The target is the Protein NO VEIN C-terminal domain-containing protein from Caulobacter sp. HMWF025.

Target sequence: MLTAFAPRWTYAETVVEAVERQLIARPALFAAAVRPAALFAPEGFALPVESPPPVFDPRQVEPGPAAGRLIARFDPAVRDAADRFLVETGLAAVLALEQHRLRHHGRPDLAARVRPTGAGDAAGCDLLSPATDGSVQRIAVKTTTGGPATPFALTDAEQALWTDRPDVFRLYRLYDLGRDLRFYRLRPPQPL

Starting minibinder: SMSEEELKEFLEEFEEALEELLEEAKEIYLEAIKHMPDPEERKEFIDEIIDIVMLFVYIVLGPYKEKKNALEMVSEFYRWLKNQ

Predicted structure:
């Protein structure tokens, strides 16, 4: 039982312990089951709200030490699953955003053409989305549970598109996943 | 491979686990804020709780596309925290 004077990190550790108890009690939750790939279904998925990009601020919100300890207890396969969750959730959100935007501008024909990239597509983006001018935007998606100033990295292929195709490359940064999901957009030559 | 029925049972078990976790986290939060009068400290603690809960969702649901219910549960929990 916690005392009335327990420090904040003790309460966060108690939440970590609650997660651990659920994982210990339910080993079936860790069973890896590969489901056949299915198209993202944005039904009931709330559209994220657009915000302006943050002004660069070197202040950073570091993860609490309790969250860091939980991350450290899991092997690389578990961490890979967490990364895949962020990628897939972000991609579904941006797909829904692009379809909604194109439908809202009276172009359901273009909305039907929005799609994730596949094996035959050039590297460096996650989504292909038509613009109203006939070009196809190449969209990279970066998702975080953190706030809008949370750093992100571009892959080498994404950096190449940022440099070589500034006309069609766009970056969607989703943040506050698990809170009130929001996003901002960047396009070359904006500062990263 | 997991059948459609096996997947449904797995998702239901996870959602039950998540519900139990969130109810316990609410109790932990209510106790903690008795000693946290600073609104900025409370905001930082809420962020830490959400990070921990979202990590739980990540490690279990990462390989599955059926994430909607869990995300809605966490978002509702976040709004509950903010309103205390």
């Amino acid at each position: 039982m916690l005392t009335a004077f327990a420090p904040r990190w003790t309460y966060a550790e108690t939440v970590v312990e609650a997660v651990e108890r659920q994982l210990i009690a339910r080993p079936a939750l860790f069973a890896a089951a590969v489901r056949p790939a299915a198209l993202f279904a944005p039904e009931g998925f709330a559209l994220p709200v657009e915000s302006p990009p943050p002004v660069f601020d070197p202040r950073q919100v570091e993860p609490g030490p309790a969250a860091g300890r939980l991350i450290a207890r899991f092997d690389p396969a578990v961490r890979d699953a967490a990364d895949r969750f962020l990628v897939e959730t972000g991609l579904a959100a941006v797909l829904a955003l692009e379809q909604h935007r194109l439908r809202h501008h009276g172009r359901p024909d273009l909305a039907a053409r929005v799609r994730p990239t596949g094996a035959g597509d050039a590297a460096g983006c996650d989504l292909l989305s038509p613009a109203t001018d006939g070009s196809v935007q190449r969209i990279a998606v970066k998702t975080t549970t953190g706030g809008p100033a949370t750093p992100f990295a571009l892959t080498d292929a994404e950096q190449a598109l940022w440099t070589d195709r500034p006309d069609v490359f766009r970056l969607y940064r989703l943040y506050d996943l698990g809170r009130d999901l929001r996003f901002y957009r960047l396009r070359p030559p904006q500062p990263l | 491979s997991m059948s459609e029925e096996e997947l449904k049972e797995f998702l239901e078990e996870f959602e039950e686990a998540l519900e139990e976790l969130l109810e316990e986290a609410k109790e932990i939060y209510l106790e903690a804020i008795k000693h946290m009068p600073d609104p900025e400290e409370r905001k930082e603690f809420i962020d830490e709780i959400i990070d921990i809960v979202m990590l739980f969702v990540y490690i279990v649901l990462g390989p599955y596309k059926e994430k909607k219910n869990a995300l809605e549960m966490v978002s509702e929990f976040y709004r509950w925290l903010k309103n205390q």

All structures and binding outcomes here are predictions from modeled complexes, not measurements.

## Mutant 1: I52L+G62L

Binder I52, in helix 2, nestled against target A12, V15, V16, A66 and A67, while loop residue G62 grazed target F85. The mutant was expected to bind far more weakly than the parent. It could not be placed reliably on the target, so no contacts explain the loss.

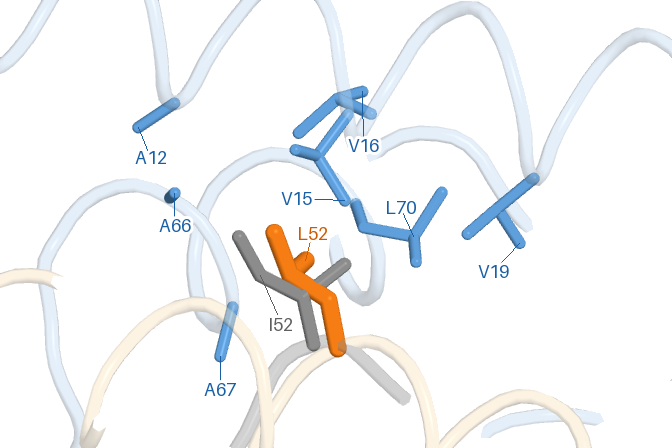
I52L beside target V15, V16 and A67, with the old side chain gray, the new one orange and target residues blue. These views use one predicted model apiece and draw its polar contacts as dashes; the text goes by what most predictions agree on, which may be fewer bonds.

## Mutant 2: I52G+Y64F

Binder I52 occupied that same hydrophobic patch, and loop residue Y64 leaned on target R35. The replacements were predicted to destabilize the complex. G52 only brushed target V15, V19 and L70, whereas F64 kept target R35 and added A32. Removing the isoleucine side chain probably left a gap, though neither replacement was tested alone.

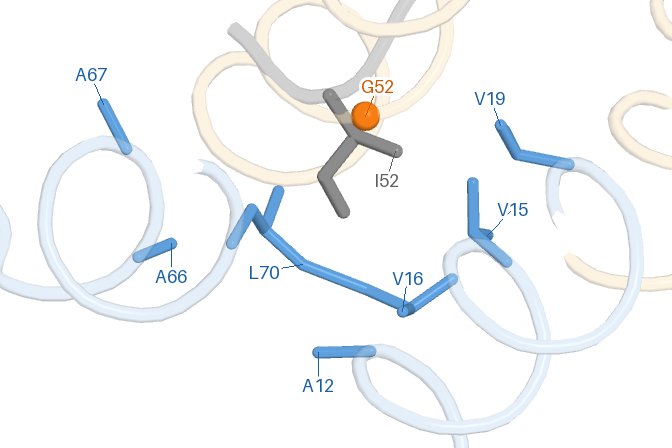
I52G with target A12, V15, V16, V19 and L70.

## Mutant 3: A17Y+L71S

Binder A17 in helix 1 touched target R26, and L71 in helix 3 touched target F45. The computed consequence for complex formation was a large loss. No dependable binding arrangement emerged, so crowding by tyrosine and lost hydrophobic packing at serine are only guesses.

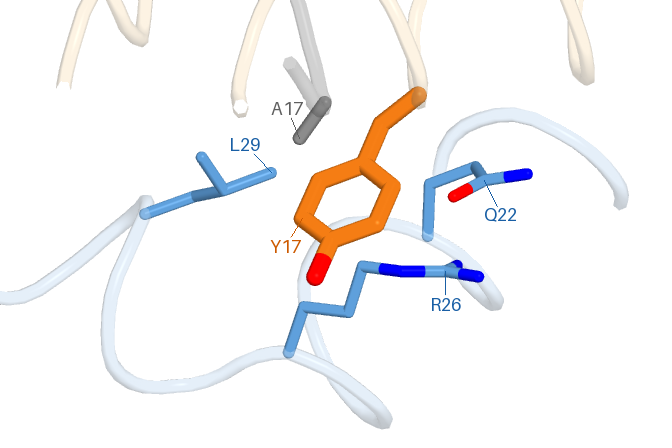
A17Y near target Q22, R26 and L29.

## Mutant 4: E4P

Binder E4, early in helix 1, had no lasting target contact. The mutant was expected to bind about as well as the parent, which was retained. P4 also stayed off the interface, and a helix's first turn often tolerates proline.

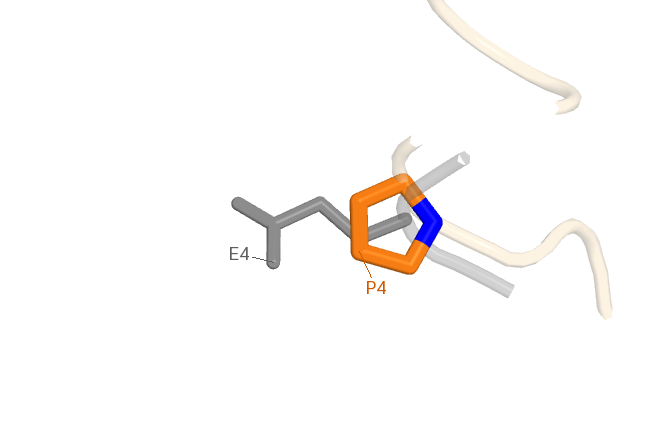
E4P, with no target residue close enough to draw.

## Mutant 5: L55I+E66P

Binder L55 in helix 2 rested on target L70 and I71, while loop residue E66 had no consistent partner. The pair was predicted to stabilize the complex greatly, and this mutant became the parent.

I55 kept the old contacts and added target A67, and P66 met target F40. Elsewhere, binder E16 gained a salt bridge to target R26. Branched isoleucine may fit the nonpolar patch more closely, and proline may stiffen the loop while offering its ring to phenylalanine. The credit cannot be divided between them.

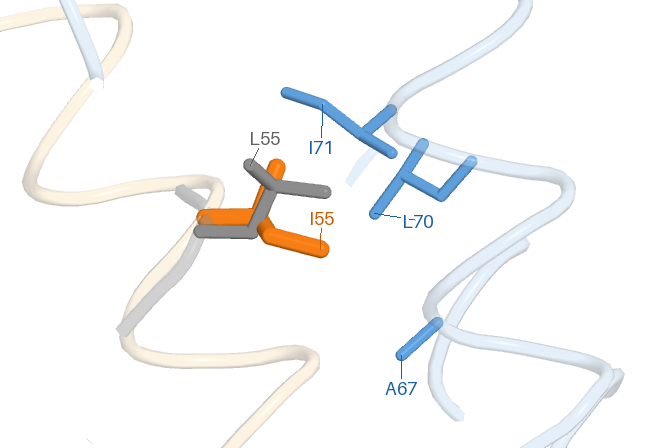
L55I against target A67, L70 and I71.

## Mutant 6: E48T+I52F

In helix 2, binder E48 touched target A12 and G64 and hydrogen-bonded to the A66 backbone, while binder I52 sat against target A12, V15, V16 and A67. The modeled result was a large loss in binding. T48 made only glancing contacts, although F52 added target A66 and L70. The lost hydrogen bond, an oversized ring or both could be responsible.

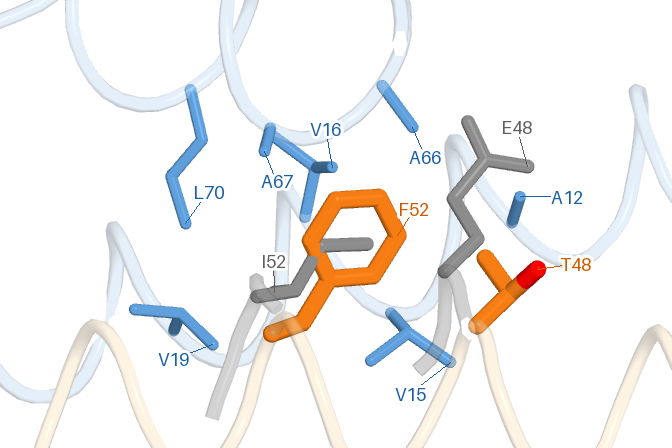
E48T+I52F with target A12, V15, V16, A66 and L70.

## Mutant 7: I59N

Binder I59 in helix 2 lay against target I71, F74 and V78. Given I59N, binding was expected to fall far short of the parent's. N59 still reached target F74 and V78 but lost I71. Burying a polar amide among side chains that cannot hydrogen-bond to it was the likely cost.

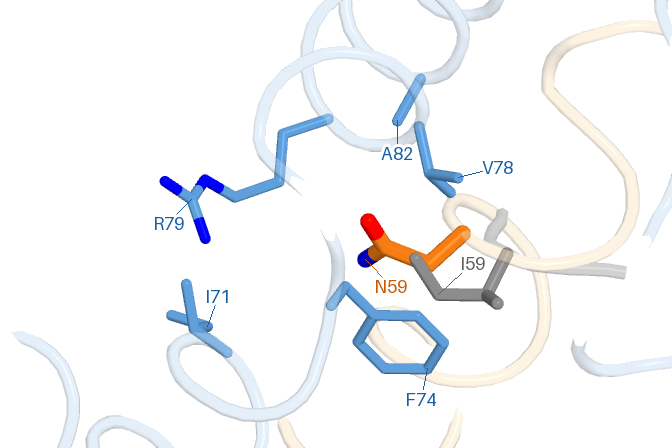
I59N among target I71, F74 and V78.

## Mutant 8: E16D+I55T

Binder E16 in helix 1 formed a salt bridge with target R26, and binder I55 contacted target A67, L70 and I71. These replacements destabilized the modeled complex. The shorter D16 lost the bridge, and the smaller, more polar T55 lost target A67. Either could account for the decline.

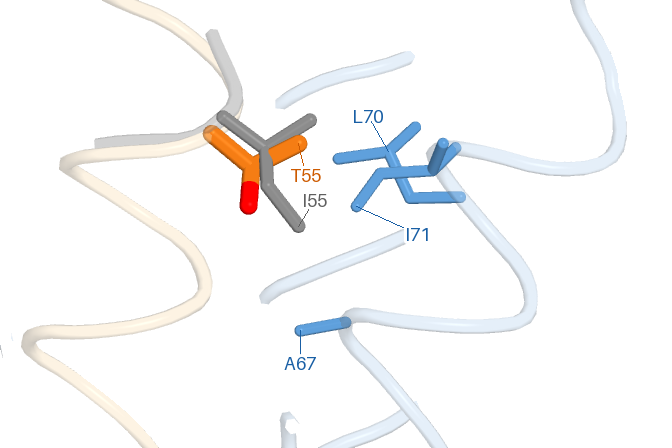
I55T beside target A67, L70 and I71.

## Mutant 9: Y58M

Binder Y58 in helix 2 touched target A82, F85 and T145. The predicted consequence for complex formation was a large gain, and Y58M was carried into the new parent.

M58 kept those partners and reached target L86, which tyrosine had touched in the starting design but not after mutant 5. Flexible methionine probably conformed to this mostly nonpolar site better than a rigid ring bearing a hydroxyl.

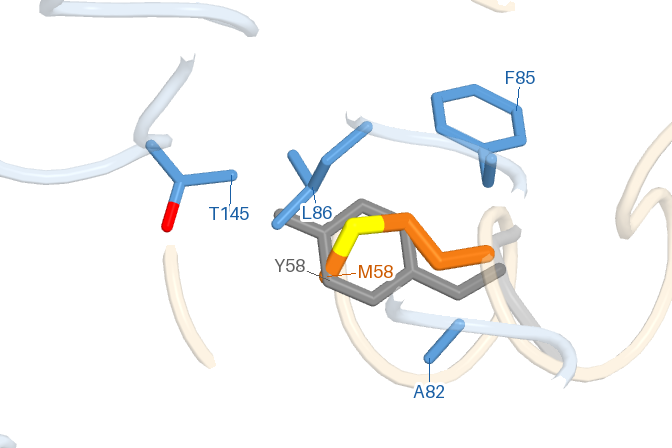
Y58M with target A82, F85, L86 and T145.

## Mutant 10: E24Q+I50D

Binder E24 in helix 1 touched target A18 and formed a salt bridge with R21, while I50 in helix 2 lay along target R179. The mutant was expected to bind far less well than the parent.

The binder shifted, neutral Q24 lost the bridge, and D50 made no steady contact. Binder D47 also lost its bonds to target R179. Adding an acid near an arginine thus did not guarantee a pairing, and may have disturbed an existing one.

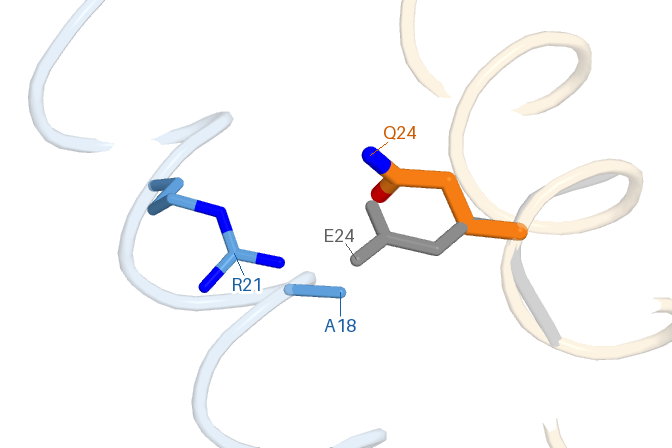
E24Q near target A18 and R21, with the old binder overlaid on the new pose.

## Mutant 11: K67R+V74I

Binder loop residue K67 contacted target F45 and F85, formed a salt bridge with E88 and made a backbone hydrogen bond to E43. Binder V74 in helix 3 touched target G178. The pair was predicted to weaken the complex. I74 kept its contact, but R67 merely skimmed target F40, suggesting that arginine's broader head did not fit the lysine site.

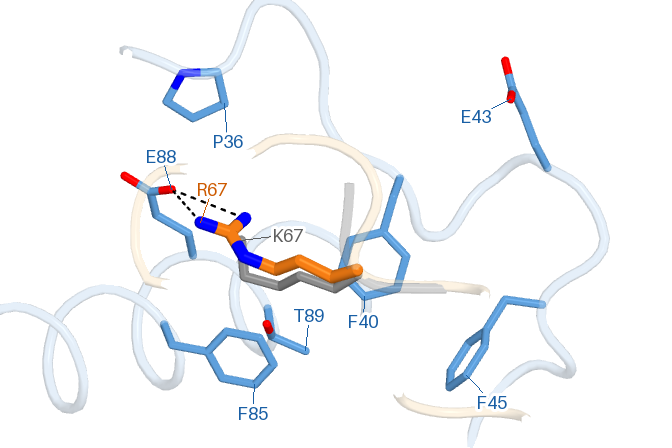
K67R with target F40, E43, F45, F85 and E88.

## Mutant 12: M2H

Binder M2, near the N terminus, touched target R35 and made backbone hydrogen bonds with P36 and A38. The replacement made no real difference to computed binding, and the parent stayed. H2 let go of the target, so this terminal attachment probably contributed little.

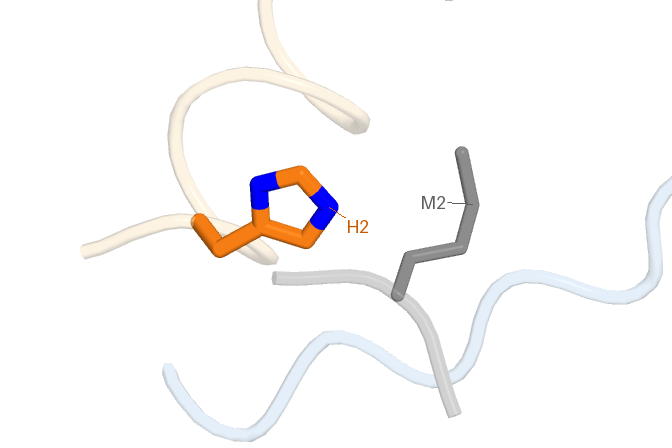
M2H, with the old binder overlaid on the new pose and no target residue near enough to draw.

## Mutant 13: K65S

Binder loop residue K65 hydrogen-bonded to the backbone of target A33 and R35. The mutant was expected to roughly equal the parent in binding and was not kept. S65 only grazed target F40. Water may readily substitute for the lysine's hydrogen bonds.

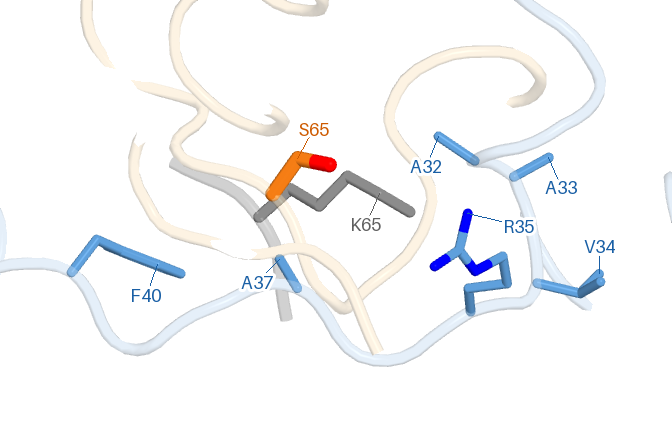
K65S near target A33, R35 and F40.

## Mutant 14: L21T+I28T

In helix 1, binder L21 touched target A18 and V19, and binder I28 touched target Y11, T14 and V15. The replacements left predicted stability about unchanged and were not adopted. T21 loosened its contacts, while T28 kept its own. New packing by binder A17 on target Q22 and binder A25 on target V15 may have compensated.

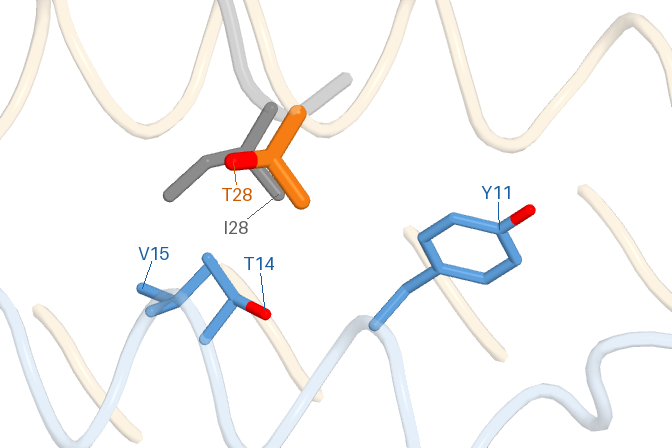
I28T against target Y11, T14 and V15.

## Mutant 15: L61F

Binder L61, at the end of helix 2, rested on target F85. The modeled effect on complex formation was a loss. F61 kept that contact, but binder P63 lost target A81 and R84, perhaps because the larger ring displaced the adjoining loop.

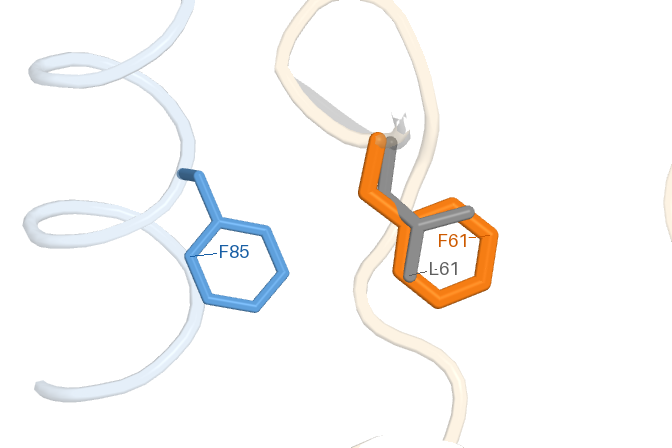
L61F beside target F85.

## Mutant 16: M36E

Binder M36, in the loop after helix 1, touched target R8. The mutant was expected to bind much like the parent, which was retained. E36 formed no lasting contact despite the nearby positive charge, suggesting a peripheral position.

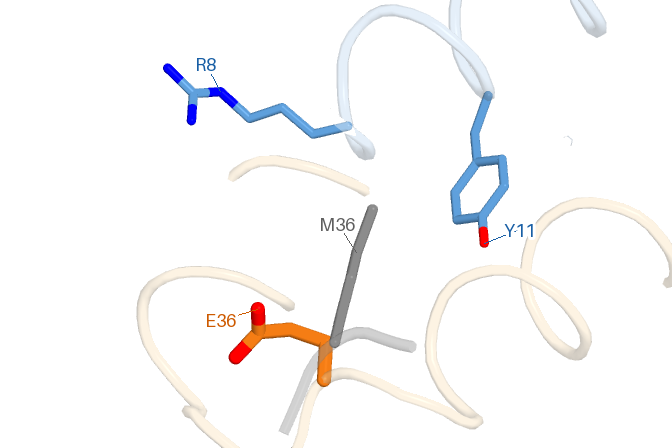
M36E near target R8 and Y11.

## The final design and what the predictions favor

The best design was mutant 9, carrying L55I+Y58M+E66P, and it was predicted to bind far better than the starting minibinder.

Final sequence: SMSEEELKEFLEEFEEALEELLEEAKEIYLEAIKHMPDPEERKEFIDEIIDIVMIFVMIVLGPYKPKKNALEMVSEFYRWLKNQ

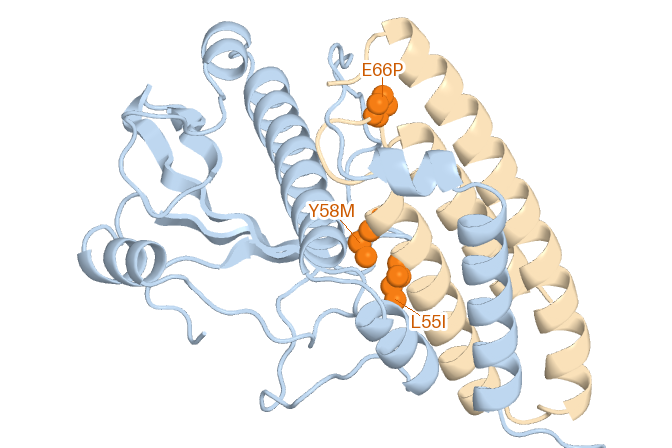
The final complex, with the target pale blue, the binder pale orange and the side chains that differ from the start as orange spheres.

The predictions favor a closely fitted hydrophobic face on binder helix 2: I52 against target A12, V15 and V16; I55 against target A67, L70 and I71; flexible M58 against target A82, F85 and L86; and I59 against target F74 and V78. In the following loop, they favor proline at 66 beside target F40 and lysine at 67 beside target F85 and E88.

Around this core, the best model paired binder acids with target arginines R8, R21, R26 and R179. Binder positions 2, 4, 21, 28, 36 and 65 tolerated the replacements tried.

The clearest things to avoid are a polar residue at 59 and aromatic rings at 58 or 61. Paired replacements also argue, less conclusively, against reshaping I52, making positions 50, 55 or 71 polar, putting arginine at 67, and shortening or neutralizing the interface glutamates.